# Editing a minibinder against a bacterial YdhG-like protein

The starting design is a helical, 64-residue minibinder that sits against a bacterial YdhG-like domain-containing protein, mainly through its second and third helices.

Target: MAKVQKPTDIDAYISQFHSDVQAVLREVREAIHRAAPEAEETISYQMPAFRQHGILFYFAAWKGHIGLYPPISGDKAIEKAIARYAGPKGNLQFPLDEPMPLDLIERIVRLRVKQDAEKASAKWNKKAEHSRKPRTSRSSRNPFGIARTGG

Starting design: MDRKKYEKYAKKFSKYLPGIEEEFEELVEDFPDLTFKEVMSILYYGLKNAGFEEAADELEELIQ

Structure prediction before any mutation:
Amino acid sequence: MAKVQKPTDIDAYISQFHSDVQAVLREVREAIHRAAPEAEETISYQMPAFRQHGILFYFAAWKGHIGLYPPISGDKAIEKAIARYAGPKGNLQFPLDEPMPLDLIERIVRLRVKQDAEKASAKWNKKAEHSRKPRTSRSSRNPFGIARTGG
Amino acid sequence: MDRKKYEKYAKKFSKYLPGIEEEFEELVEDFPDLTFKEVMSILYYGLKNAGFEEAADELEELIQ
Repeated sequence: MAKVQKPTDIDAYISQFHSDVQAVLREVREAIHRAAPEAEETISYQMPAFRQHGILFYFAAWKGHIGLYPPISGDKAIEKAIARYAGPKGNLQFPLDEPMPLDLIERIVRLRVKQDAEKASAKWNKKAEHSRKPRTSRSSRNPFGIARTGG
Repeated sequence: MDRKKYEKYAKKFSKYLPGIEEEFEELVEDFPDLTFKEVMSILYYGLKNAGFEEAADELEELIQ
């Protein structure tokens, strides 16, 4: 049984594939950076991932497609556009034997950036509300306290 | 979300993917609306991507 070594970064991940697949992965990576210029690259579940406030999504290359995870929701036009790429577990599968839909991928990424920012803003507001009971000093990026008091 | 159920599977498969307990907490926090199967699909694809096909198959059978 061959053990796949954990890649330390997306460059190392991409280097494992045949040159045709590497080219597609680099195109997808570039499209992601265009749509999420502030996102950081990371490896999670031993797959490429992008993070801003939290994880935006994961992606990976397979024999016949690029996979994108987890399932995308929250925008009717995007949900309709991605329906043809639906995979067996709700993930997306972008076939390698078709032109890569880079514009659609960019739309997906922008949606995730928006959702990530909205979630982070909501979390921030709840932490600020929790900190309204100052028995301790409060800061605008306080990671403490999940209990909410008053409104 | 049933964190004990998710933690059980993260612990069981952590020997294949070091650090997945922390990665699981991150996944659940960042995607709170995913179903159990959708969360487990990330672990499944992580196992397959890392080359642990039998472990991925075992996971799939357990979460039917």

Binder I20, L27, I42 and L43 gather around target Y45, while the binder's own Y45 lies against target W62, Y69, K89 and N91. Binder E26, E29, D30 and E60 form salt bridges with target R51, K123, K119 and K89, respectively.

All structures and outcomes here are computed rather than measured. Each trial edits the best design so far, called the reference, and is compared with it.

## Trial 1: P18L

P18L comes out far behind in the prediction. This loop proline only grazes target K6 and Q46, and the leucine variant has no reliable pose to interpret. Proline's rigidity may help shape the binder's loop.

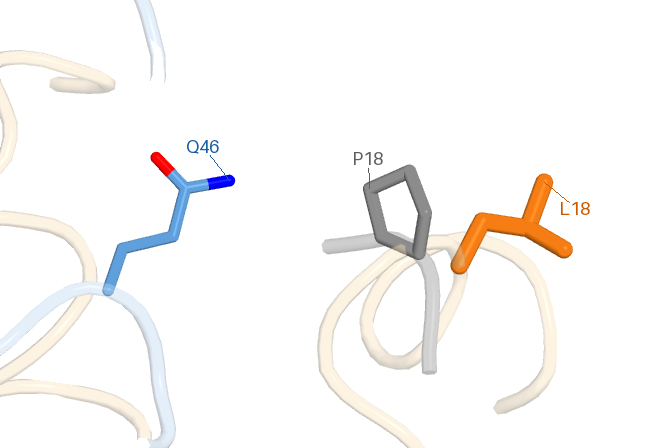
P18L laid onto the earlier pose near target Q46, with the old side chain gray, the new one orange and target residues blue. Dashes in these pictures mark polar contacts in a single prediction; the text goes by what most predictions agree on, which may be fewer bonds.

## Trial 2: K48M and A50V

With K48M and A50V in helix 3, predicted affinity falls sharply. Methionine rests on target W62 as lysine did, and valine presses on target Q46, which alanine only brushed. Lost charge or added bulk could be responsible, but the pair cannot be separated.

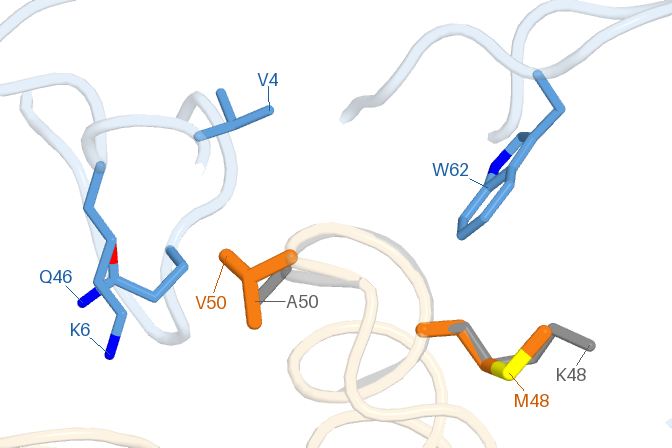
K48M and A50V with target V4, K6, Q46 and W62.

## Trial 3: Y45F

Y45F improves the modelled interface. Removing the hydroxyl from this helix 3 ring costs the hydrogen bond to target N91, but phenylalanine keeps the packing and adds target M47. The site seems to favor a nonpolar ring, even though binder D30 also loses its salt bridge to target K119. Y45F is carried forward.

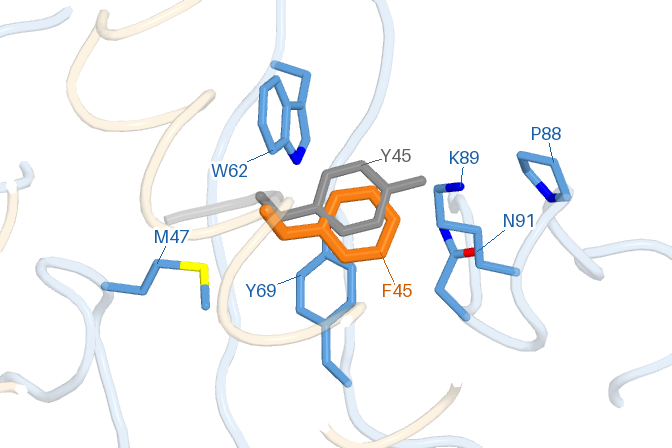
Y45F among target M47, W62, Y69, K89 and N91.

## Trial 4: E26P

E26P is predicted to be harmful. The helix 2 glutamate pairs with target R51 and leans on I55, and proline does neither. It may also distort the helix, since binder F24 loses its backbone hydrogen bond to target Y45.

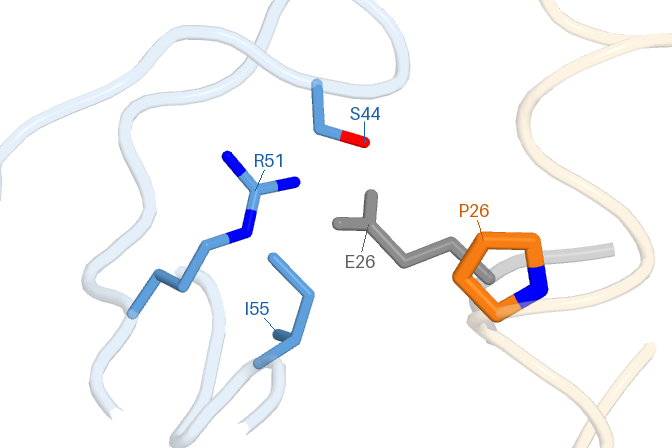
E26P beside target S44, R51 and I55.

## Trial 5: N49S

N49S comes out ahead in the prediction. In the reference, this helix 3 asparagine hydrogen-bonds to target Y13 and the A61 backbone and touches W62. Serine instead settles against target Q46 and bonds to its backbone, so a shorter polar group may fit more comfortably. N49S joins the reference.

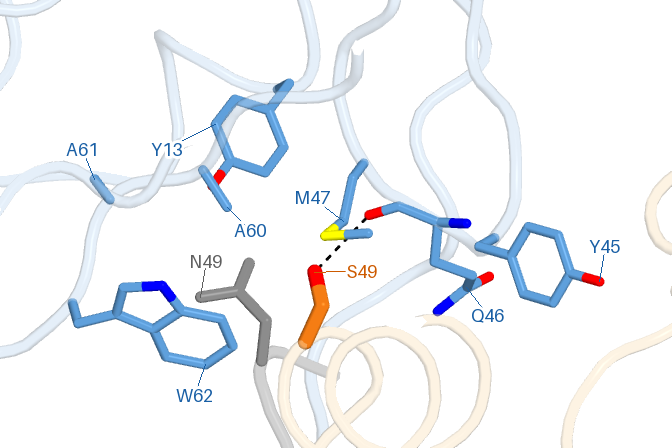
N49S with target Y13, Q46, A61 and W62.

## Trial 6: F31Y and F52Y

Together, the loop edits F31Y and F52Y have a strongly negative predicted effect. Binder Y31 trades packing on target I55 for hydrogen bonds to the I55 and L56 backbone, while Y52 leaves target K3 to bond with K6. Binder E26, D30 and S49 all lose packing, which may outweigh the new bonds.

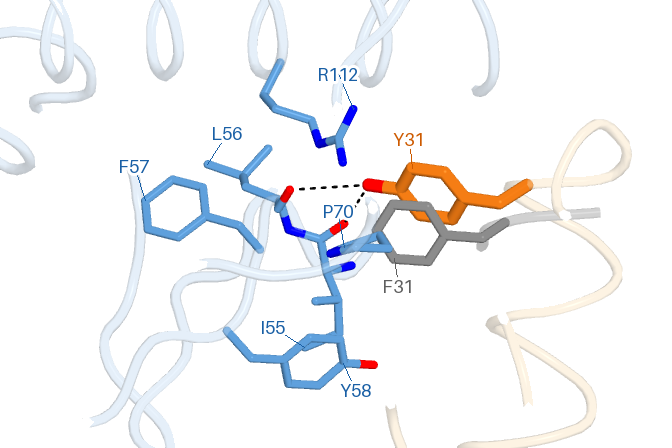
F31Y with target I55, L56, P70 and R112.

## Trial 7: F31Y

With F31Y alone, predicted affinity falls. The tyrosine hydrogen-bonds to target R112 and the I55 and L56 backbone, but again stops packing on I55, and binder S49 loses its packing on target Q46. In this setting, the bonds apparently do not compensate.

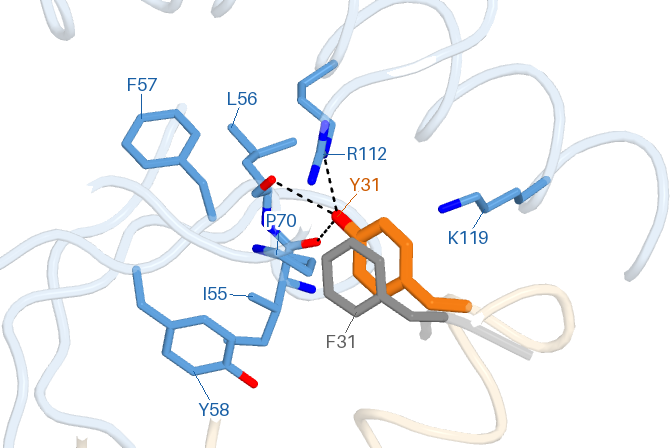
F31Y near target I55, L56, R112 and K119.

## Trial 8: E25V

The modelled interface deteriorates with E25V. Neither residue at this helix 2 position holds a steady target contact, yet binder I20 and S49 lose packing on target Y45 and Q46. The effect may be indirect, as valine suits helices poorly and removes a charge.

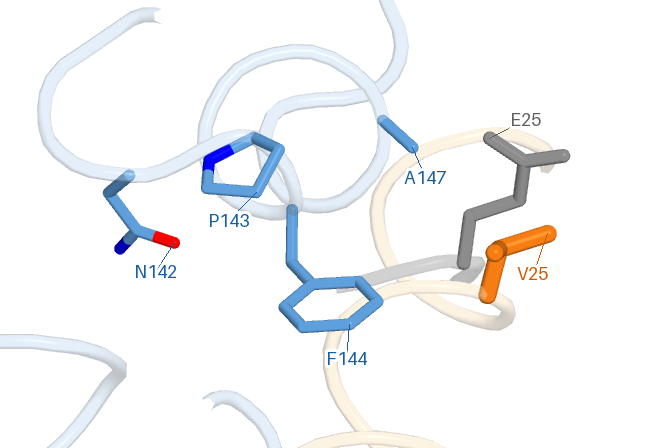
E25V with target N142, P143, F144 and A147.

## Trial 9: E60D

E60D is predicted to be harmless, though no gain, and is not kept. The shorter acid on helix 4 still forms the salt bridge with target K89, whose flexible side chain probably absorbs the difference.

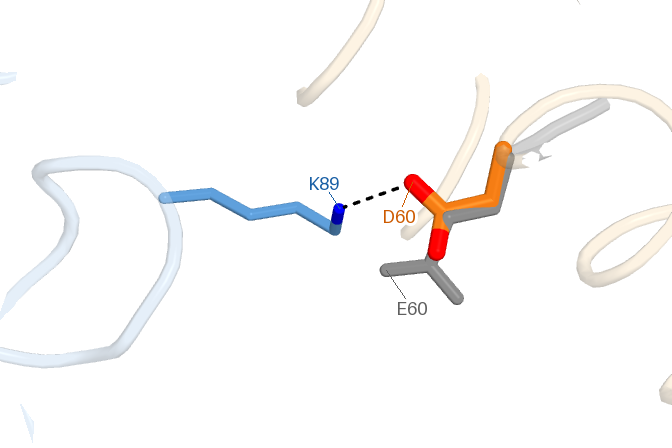
E60D opposite target K89.

## Trial 10: E25Q

E25Q comes out behind in the prediction. Glutamine also has no lasting contact with the target, so contacts do not explain this. Because it resembles glutamate in size and suits helices, the charge lost in both edits at this position is the likelier cause.

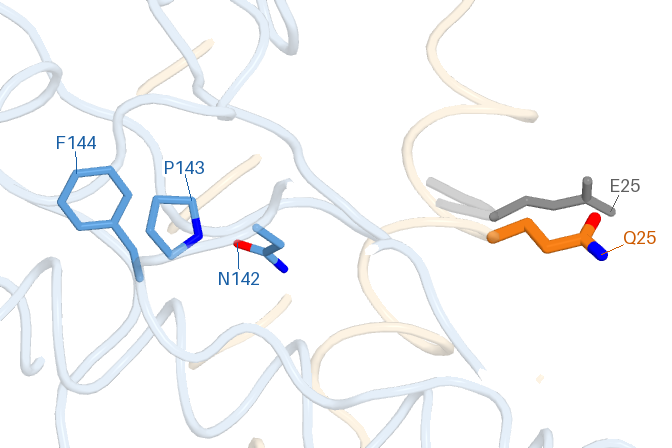
E25Q with target N142, P143 and F144.

## Trial 11: F24H and F31Y

Predicted affinity rises with F24H and F31Y together. In helix 2, binder F24 offered target Y45 only a backbone hydrogen bond, whereas histidine both packs on it and hydrogen-bonds to it. Binder Y31 bonds to target R112 and the I55 and L56 backbone, this time keeping its packing on I55.

Since F31Y alone fell behind this same reference, histidine evidently makes the difference, although it may need the tyrosine as a partner. Both are carried forward.

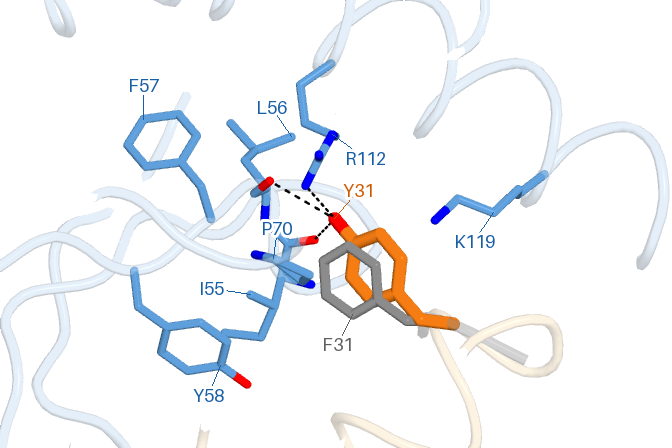
F31Y among target I55, L56, P70 and R112.

## Trial 12: F52Y

F52Y leaves the modelled interface about as good as before, and the reference stands. Either ring packs on target K3. The hydroxyl is tolerated here, suggesting that the large loss in trial 6 depended on context.

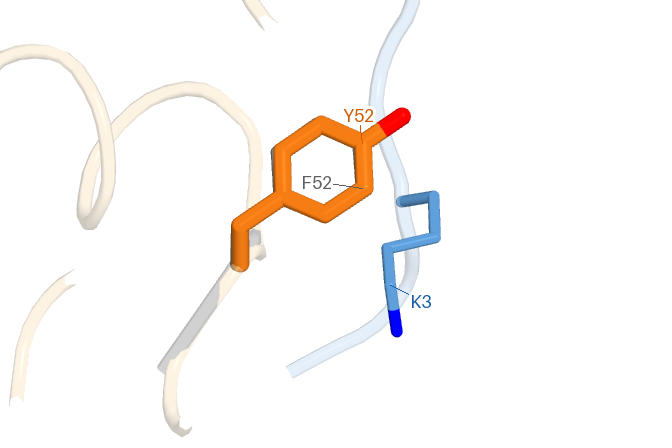
F52Y beside target K3.

## Trial 13: S41A

The predicted effect of S41A is neutral, so it is not adopted. Alanine in helix 3 packs on target K89, which serine only skimmed. Binder H24 and I63 lose packing on target Y45 and K89, perhaps cancelling any benefit.

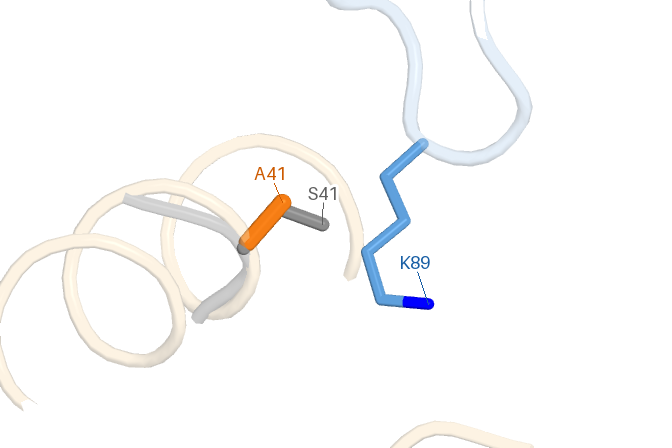
S41A next to target K89.

## Trial 14: A50Q

A50Q is predicted to be very harmful. Binder A50 sits against target Q46, its backbone hydrogen-bonded to that of target V4. Glutamine keeps the Q46 contact but loses that bond, while binder S49 lets go of target Q46 and F52 of K3. The larger side chain probably crowds this corner.

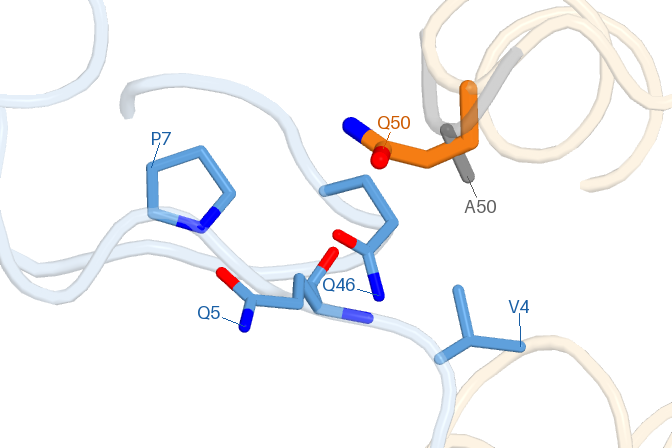
A50Q among target V4, Q5, P7 and Q46.

## Trial 15: K48R and A50Q

Combining K48R with A50Q makes the modelled interface deteriorate badly. Arginine lies on target W62 as lysine did. Glutamine reaches target P7 and bonds to the Q46 backbone, but the V4 bond and the packing of binder S49 and F52 again disappear. A50Q alone produces a large loss, so little can be said about arginine.

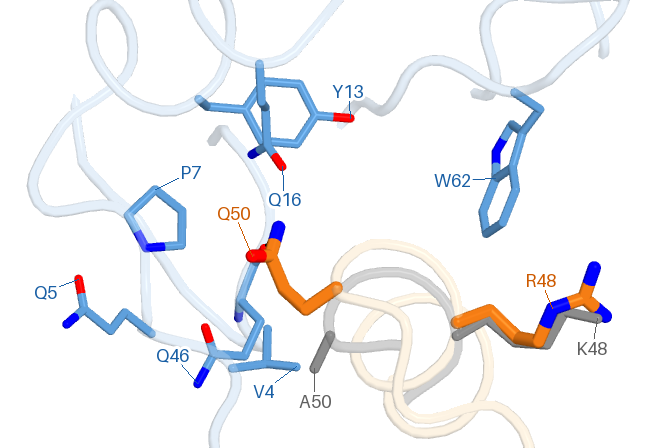
K48R and A50Q with target V4, P7, Q46 and W62.

## Trial 16: E26R and L34D

E26R with L34D comes out far behind in the prediction. Arginine replaces the salt bridge to target R51 with a nearby like charge, and aspartate in the loop abandons leucine's packing on target P70. Binder L27 and Y31 also lose contact with target Y58 and I55, respectively. Either edit could plausibly hurt, and their shares are unknown.

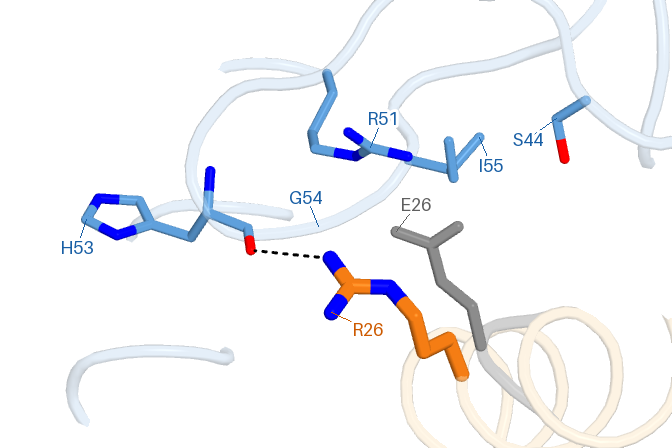
E26R near target R51, G54 and I55.

## Trial 17: E38Q

Predicted affinity holds about steady with E38Q, which is not kept. Both side chains pack on target P71 from helix 3, suggesting that shape matters more than charge here.

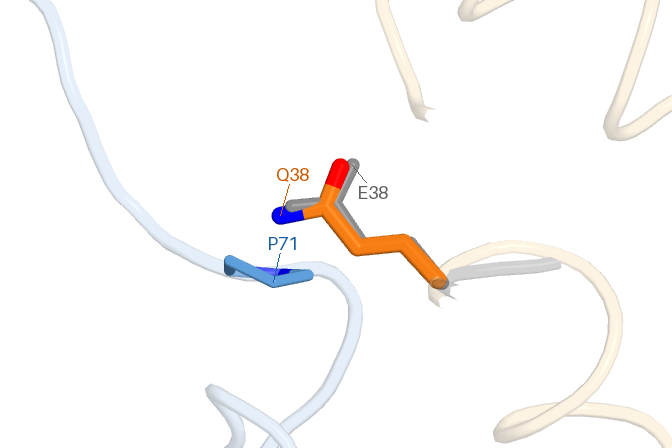
E38Q against target P71.

## The final design

The best design is the one from trial 11, carrying F24H, F31Y, Y45F and N49S. It comes out far ahead of the start in the prediction, with a confidently modelled interface.

Final design: MDRKKYEKYAKKFSKYLPGIEEEHEELVEDYPDLTFKEVMSILYFGLKSAGFEEAADELEELIQ

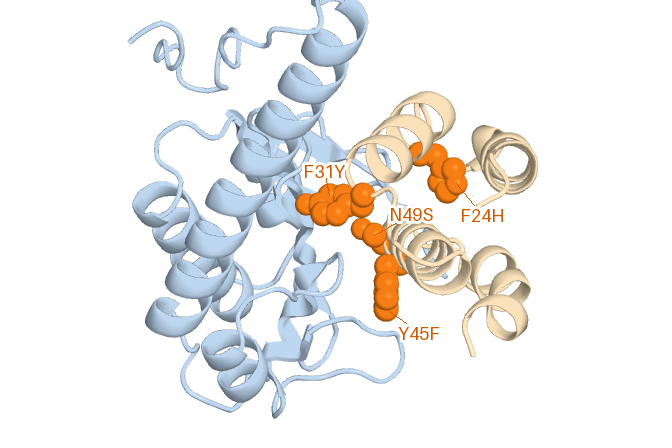
The final complex, with the target pale blue, the binder pale orange and side chains that differ from the start as orange spheres.

## What this target wants

The predictions favor a mostly nonpolar center. Binder I20, L27, I42 and L43 surround target Y45, though these positions were never varied, and binder position 45 does better with phenylalanine than tyrosine against target M47, W62 and Y69. Polar rings are favored as a pair: binder H24 on target Y45, with Y31 bonding to the target's I55 and L56 backbone and R112.

Near target Q46, the predictions favor small residues, serine at binder position 49 and alanine at 50. They also favor keeping binder E26 opposite target R51, along with P18 and E25, which make little direct contact. Binder positions 38, 41, 52 and 60 tolerate the conservative edits tried.

The edits to avoid, on these predictions, are bulk at binder position 50, proline at 26, loss of the charge at 25, Y31 without H24, and the pairing of a positive charge at 26 with an acid at 34.